Engineer: What surface does this nanobody cover on the DUF4810 domain-containing protein from Aliiglaciecola litoralis?

Target: MYYWGNYSSTLYHYKKNLTDEKLAEHKKSLLEIITKSNELELNTPPGVYAELGYIYYNAGDFIKAEEYISLEAKTYPESQYFMNQILLKINENK

Starting nanobody: QVQLVETGGGLVQPGGSLRLSCTASGFTSDSPYVTWYRQAPGKQRELVAVIFLFNDSTNYTDSVRGRFTISRDNTKNMVYLQMNSLKPEDTAVYYCNVGSSSSWGQGTQVTVSS

The two are predicted to dock like this:
Amino acid sequence: MYYWGNYSSTLYHYKKNLTDEKLAEHKKSLLEIITKSNELELNTPPGVYAELGYIYYNAGDFIKAEEYISLEAKTYPESQYFMNQILLKINENK
Amino acid sequence: QVQLVETGGGLVQPGGSLRLSCTASGFTSDSPYVTWYRQAPGKQRELVAVIFLFNDSTNYTDSVRGRFTISRDNTKNMVYLQMNSLKPEDTAVYYCNVGSSSSWGQGTQVTVSS
């Protein structure tokens, strides 16, 4: 029921090398998953929004980090407790 | 179609320790995070801990923070829950889940009793 695209491949390559290039490839994969999921009328898979939130947080874009963490909590209410903990941390660094 | 197998439960005395293991049977999960839940008799299933596979970030509910540690072994596709300083209130069936999957394993029973 989910479109995962290249998630596993780009995660593997990023975790293996941890370079900015591999991170950018993984981020592009996450964004493609969102776009294709919308086109297919599927929910974005669980955790994809949360990962984007972490990526933007580490890049210093706290507005986008908050937006994506909030989207994860809205889309998957069972994750809300842990997403709220992340939101508190983001707000501490604004 | 991913089936999760929880192991490592048992009977321990208060103050004891156990390590639970979570593995996916068959195809490896592609979910960005793994969550441990627990369910005591007559209660709703509750969150315990989460680990995000992207950056190994972890979080815990207040009742277990400082006593439980979630971790993973990339070489074995295993996720663990190390439970220290166990209390009778920790008695429950423990489940792991990948993301927000509606598919649940049988769980592993943890009983803390003197």

Analyst: A mostly helical face, plus loop residues. CDR1 lies by target Trp4, Pro46 and Gly47, while CDR2 stretches from target Lys15 across Tyr54 to Phe82. Numbering runs sequentially along each chain, without an antibody scheme. All structures and outcomes here come from predictions, not measurements.

Engineer: The first step mutates binder leucine 53 to tyrosine and phenylalanine 54 to arginine. What happens?

Analyst: Predicted affinity falls sharply, and no reliable pose remains. Both original backbones hydrogen-bond to target Lys15, and Phe54 fills a largely hydrophobic pocket of target Leu11, Tyr14, Leu23, His26, Glu51 and Ile55. Burying a charge there may be costly, though Tyr53 could also contribute.

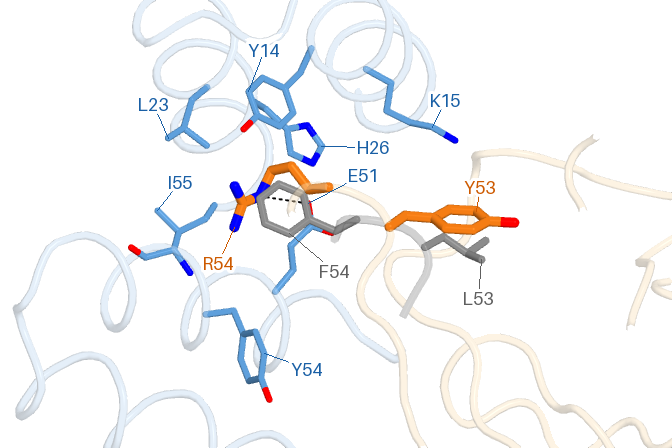
Phenylalanine 54 to arginine and leucine 53 to tyrosine near target Tyr14 and Lys15, with old side chains gray, new ones orange and target residues blue. Throughout, dashed lines are the polar contacts of just the one model drawn; the description keeps to bonds found in a majority of the models.

Engineer: What about aspartate 30 to glutamine with tyrosine 33 to glycine?

Analyst: The pair is predicted to be very damaging, leaving the pose uncertain. In CDR1, Asp30 rests on target Trp4 and Tyr33 on target Gly47. Glycine removes the ring and may loosen the loop.

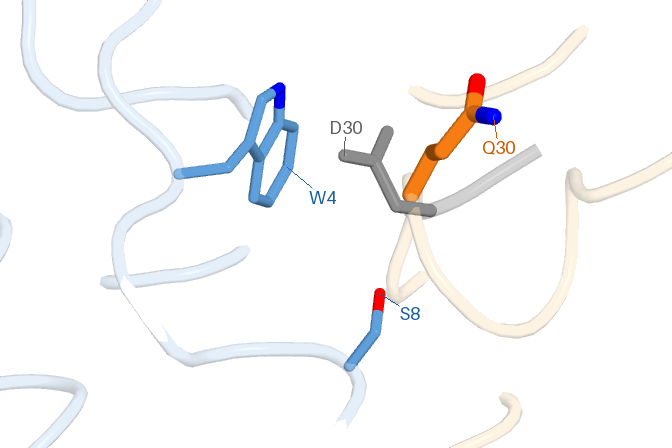
Aspartate 30 to glutamine, overlaid on the earlier pose near target Trp4 and Ser8.

Engineer: Asparagine 59 to tyrosine and serine 100 to threonine?

Analyst: Predicted affinity is much lower, with no dependable placement. Asn59 in CDR2 lies against target Phe82 and Gln85, where a ring may not fit. Ser100 in CDR3 only grazes target Pro46 and Glu78.

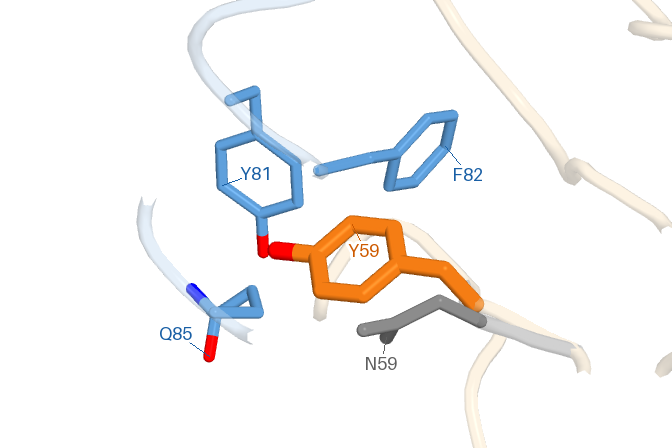
Asparagine 59 to tyrosine, overlaid on the earlier pose near target Phe82 and Gln85.

Engineer: How do valine 50 to tyrosine and asparagine 55 to threonine fare?

Analyst: They are inferior by the score, and the binder repositions. Val50 sits on target Phe82, whereas Tyr50 meets target Leu11 and Lys15. Position 55 trades light contact with target Lys15 and Tyr54 for Pro46. Tyrosine may be too bulky for valine's place.

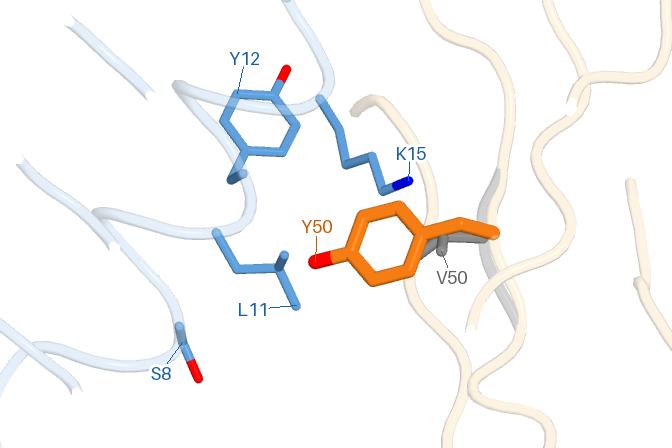
Valine 50 to tyrosine near target Leu11 and Lys15, with the old binder laid onto the new pose.

Engineer: And proline 32 to aspartate, again with asparagine 55 to threonine?

Analyst: Predicted affinity drops steeply, and the pose is unresolved. Pro32 nestles among target Trp4, Tyr7, Pro46, Gly47 and Glu51. Aspartate would replace its rigid, nonpolar ring with a negative charge near that glutamate, a plausible cause.

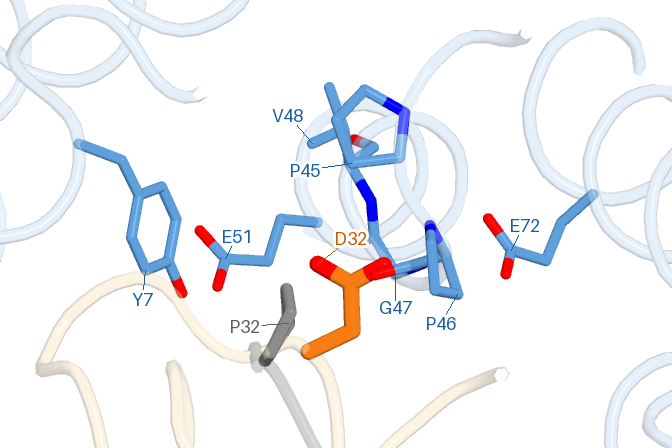
Proline 32 to aspartate, overlaid on the earlier pose near target Tyr7 and Glu51.

Engineer: Next come tyrosine 33 to phenylalanine and serine 100 to aspartate.

Analyst: These are predicted to impair binding. Phe33 keeps target Gly47 and adds Pro46, but Asp100 has no lasting contact, perhaps repelled by target Glu78. Binder Phe52 also exchanges target Met83 for Ala50.

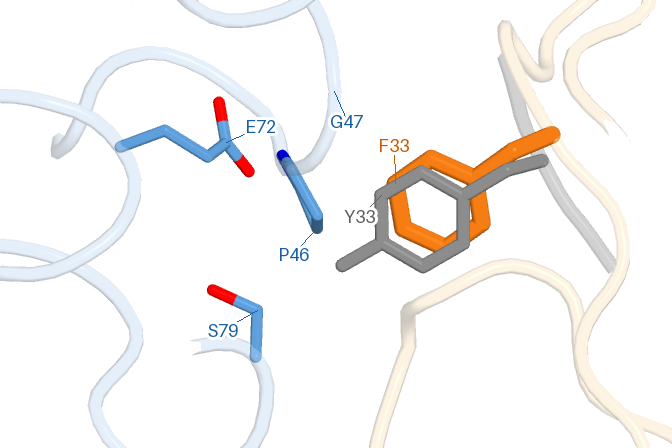
Tyrosine 33 to phenylalanine beside target Pro46 and Gly47.

Engineer: Proline 32 to tyrosine with serine 100 to phenylalanine?

Analyst: Far inferior by the score, with no convincing pose. Two large rings replace small residues near target Pro46, and Pro32's niche in particular may lack room.

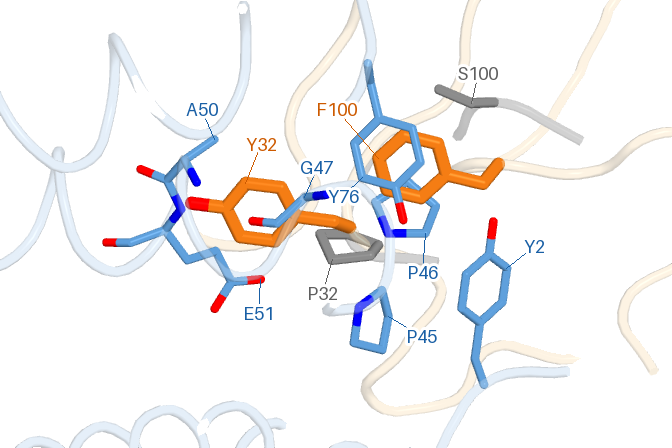
Proline 32 to tyrosine and serine 100 to phenylalanine, overlaid on the earlier pose near target Pro46 and Gly47.

Engineer: What does phenylalanine 52 to tyrosine do alone?

Analyst: It is predicted to be severely damaging, and the binder finds no clear position. Phe52 in CDR2 presses against target Tyr54, Met83 and Ile86. Only a hydroxyl is added, which suggests this hydrophobic spot lacks space or a polar partner for it.

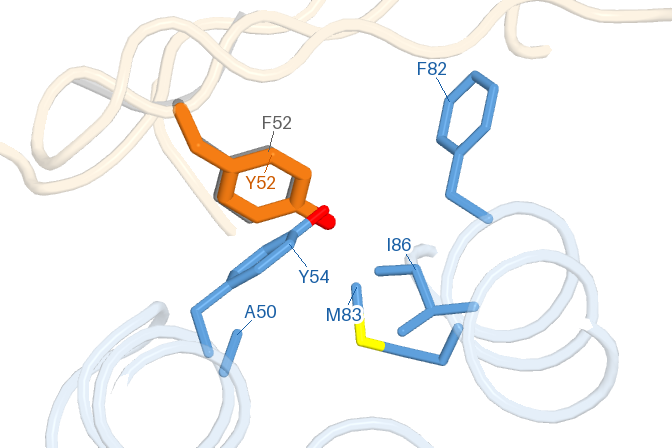
Phenylalanine 52 to tyrosine among target Tyr54, Met83 and Ile86.

Engineer: Aspartate 30 to tyrosine and phenylalanine 52 to leucine?

Analyst: Predicted affinity plunges, and the pose becomes doubtful. Leucine stays hydrophobic but may underfill Phe52's site, while tyrosine adds bulk near target Trp4. Their effects cannot be separated.

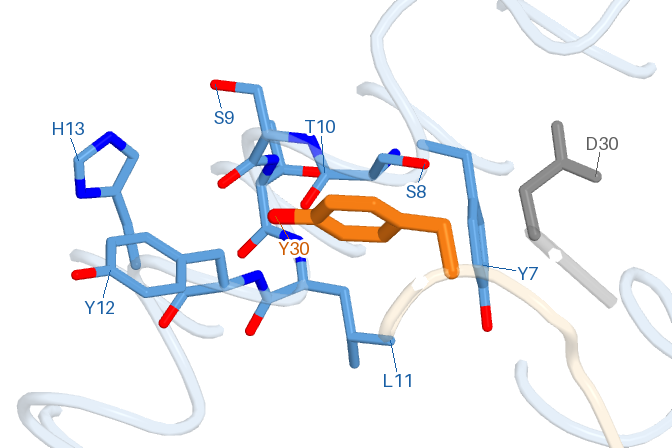
Aspartate 30 to tyrosine, overlaid on the earlier pose near target Tyr7 and Ser8.

Engineer: How about aspartate 30 to methionine and serine 100 to histidine?

Analyst: They are predicted to impair binding greatly, leaving no trustworthy pose. The original residues' modest contacts, with target Trp4 and with Pro46 and Glu78, do not explain so large a loss.

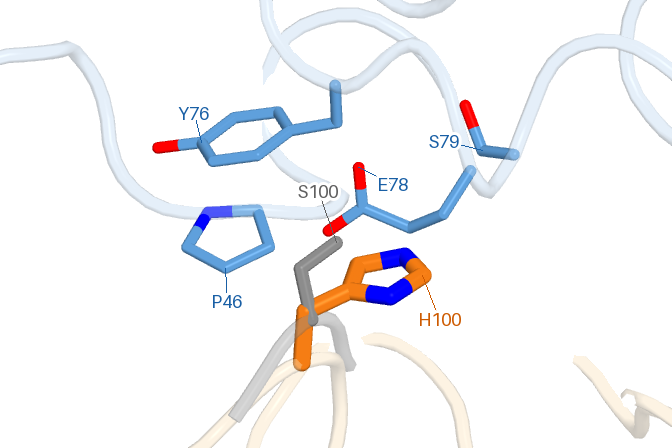
Serine 100 to histidine near target Pro46 and Glu78.

Engineer: Serine 31 to isoleucine with proline 32 to histidine?

Analyst: Predicted affinity is far lower, and placement is uncertain. Ser31 merely brushes target Trp4, so suspicion falls on again losing the compact, well-surrounded proline.

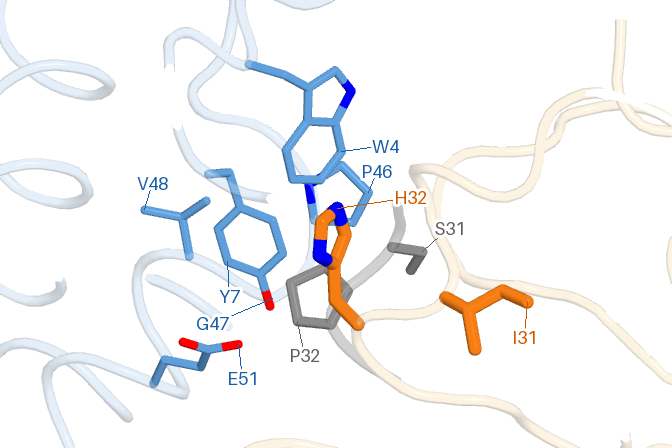
Serine 31 to isoleucine and proline 32 to histidine, overlaid on the earlier pose near target Trp4 and Tyr7.

Engineer: What does phenylalanine 54 to leucine do alone?

Analyst: Predicted affinity rises, so this replaces the starting design as the running best. Leu54 keeps target Tyr14, Glu51 and Ile55, and the backbone bond to Lys15, while giving up Leu11, Leu23 and His26. A smaller hydrophobic group may settle in with less strain, despite touching less.

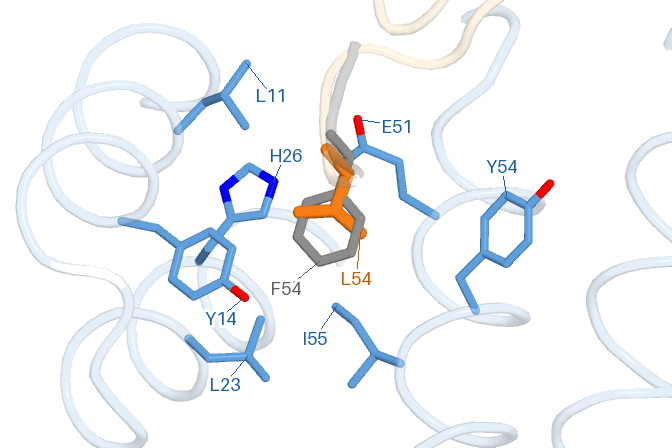
Phenylalanine 54 to leucine among target Tyr14, Glu51 and Ile55.

Engineer: On that background, proline 32 to aspartate and phenylalanine 52 to leucine?

Analyst: The combination is predicted to be highly damaging, with no settled pose. It removes both the proline by target Trp4 and Tyr7 and the ring against target Tyr54 and Met83. Either loss might suffice.

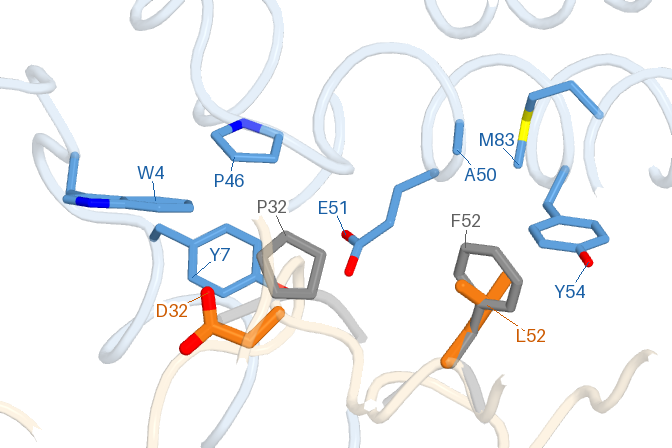
Proline 32 to aspartate and phenylalanine 52 to leucine, overlaid on the earlier pose near target Tyr7 and Tyr54.

Engineer: And aspartate 30 to glutamate with phenylalanine 52 to leucine?

Analyst: Predicted affinity falls a long way, although a pose survives. Glu30 reaches target Trp4, where Asp30 now only skims Tyr7 and Ser8. Leu52 holds target Tyr54 but loses Met83, consistent with underfilling the site.

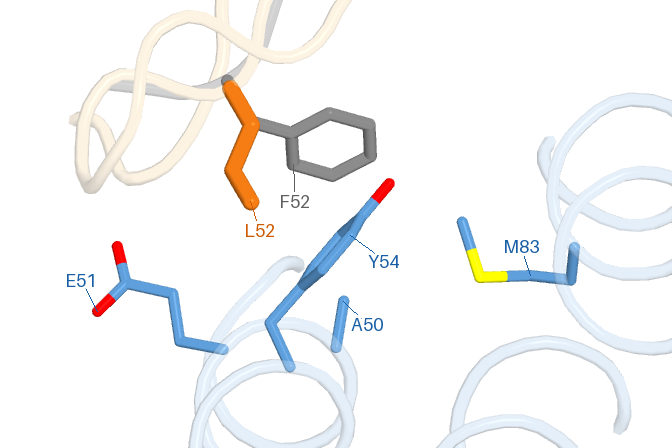
Phenylalanine 52 to leucine near target Tyr54 and Met83.

Engineer: Valine 50 to alanine and glycine 99 to aspartate?

Analyst: That is much inferior by the score, without a credible pose. Alanine offers less surface to target Phe82, and aspartate adds charge where CDR3 just reaches target Pro46. Both may matter.

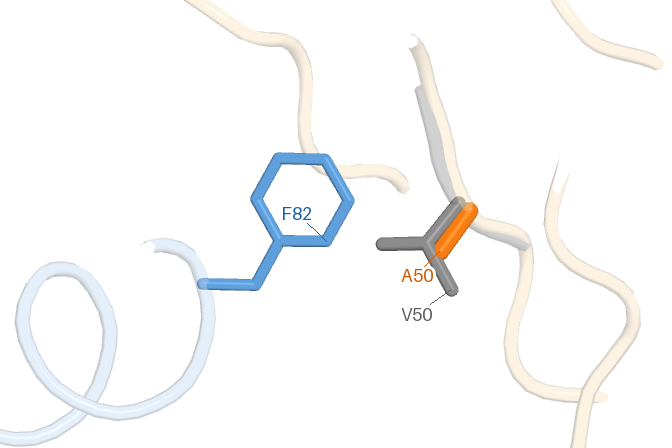
Valine 50 to alanine beside target Phe82.

Engineer: Phenylalanine 52 to tyrosine with serine 57 to valine?

Analyst: Predicted affinity is again far lower, and the pose is undetermined. Valine cannot reproduce Ser57's hydrogen bond to target Tyr54, but binder Tyr52 already does comparable harm alone, so little is learned about valine.

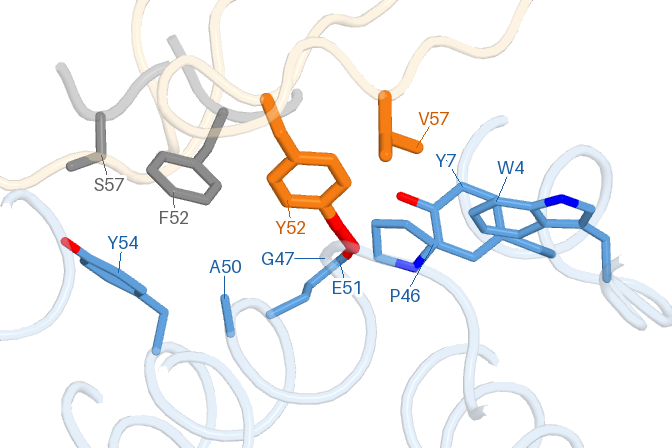
Phenylalanine 52 to tyrosine and serine 57 to valine near target Ala50 and Tyr54.

Engineer: Serine 29 to valine and leucine 53 to isoleucine?

Analyst: Together they are predicted to be advantageous, and both join the running best. Val29 gives up serine's faint contact with target Ser8, Ile53 retains the backbone bond to target Lys15, and binder Phe52 gains target Ala50. The branched side chains may steady the loops, but the contacts give no clear explanation.

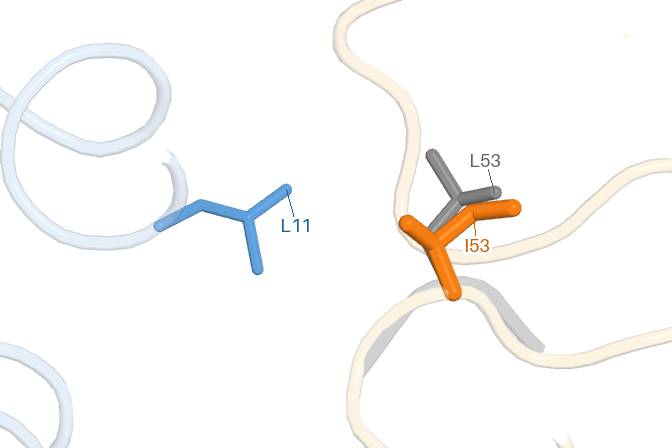
Leucine 53 to isoleucine near target Leu11.

Engineer: From there, serine 31 to glutamine and serine 57 to alanine?

Analyst: They are predicted to improve binding, and both carry into the running best. Ser31 scarcely reaches target Tyr7, whereas the longer Gln31 lies on target Trp4. Ser57 no longer hydrogen-bonds in the preceding design, so alanine keeps the contact with target Tyr54 at little apparent cost. Binder Ser100 also gains target Tyr2. Neither mutation can take sole credit.

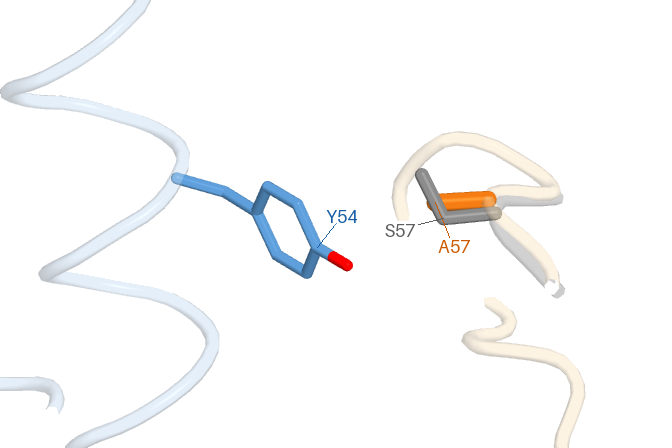
Serine 57 to alanine against target Tyr54.

Engineer: What about leucine 54 to lysine and glycine 99 to asparagine?

Analyst: Predicted affinity falls heavily, and no firm pose emerges. Like arginine, lysine brings charge to the pocket by target Tyr14 and Ile55, which nearby Glu51 may not offset. Replacing Gly99, at the edge of target Tyr2 and Pro46, could also hurt.

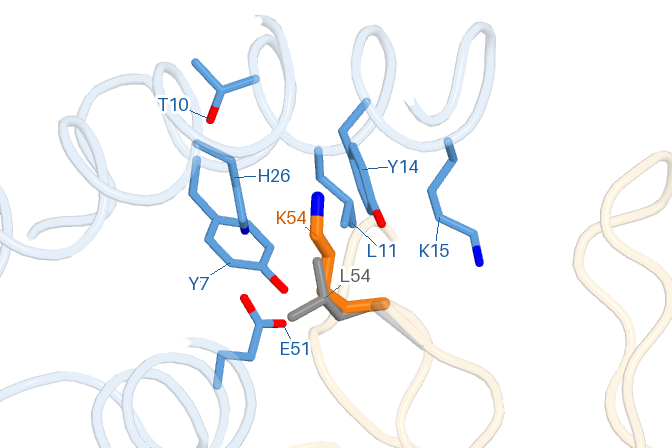
Leucine 54 to lysine, overlaid on the earlier pose near target Tyr14, Lys15 and Glu51.

Engineer: Which design is best overall?

Analyst: The one carrying Val29, Gln31, Ile53, Leu54 and Ala57. Its predicted affinity is far higher than at the start, and its interface is modelled with confidence.

Its sequence: QVQLVETGGGLVQPGGSLRLSCTASGFTVDQPYVTWYRQAPGKQRELVAVIFILNDATNYTDSVRGRFTISRDNTKNMVYLQMNSLKPEDTAVYYCNVGSSSSWGQGTQVTVSS

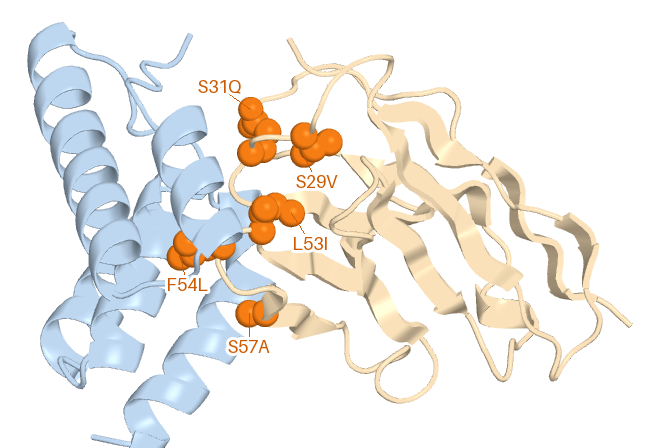
The final complex, with the target pale blue, the binder pale orange and side chains that differ from the start as orange spheres.

Engineer: So what does this target want from a binder?

Analyst: The predictions favor closely fitted, nonpolar side chains at the center: binder Pro32 against target Trp4, Tyr7 and Gly47, Phe52 against target Ala50 and Tyr54, and Leu54 against target Tyr14 and Ile55. Target Lys15 takes backbone hydrogen bonds from binder positions 53 and 54 and a salt bridge from Asp56. Binder Leu47, Val50 and Asn59 cover target Phe82, and Tyr33 lies over target Pro46 and Gly47. Around these, the favored design has a long side chain at 31 and a small one at 57.

The predictions argue most directly against a hydroxyl on the ring at 52. From paired mutations, they also discourage leucine there, replacing Pro32, positive charge at 54, resizing Val50, and enlarging Gly99 or Ser100.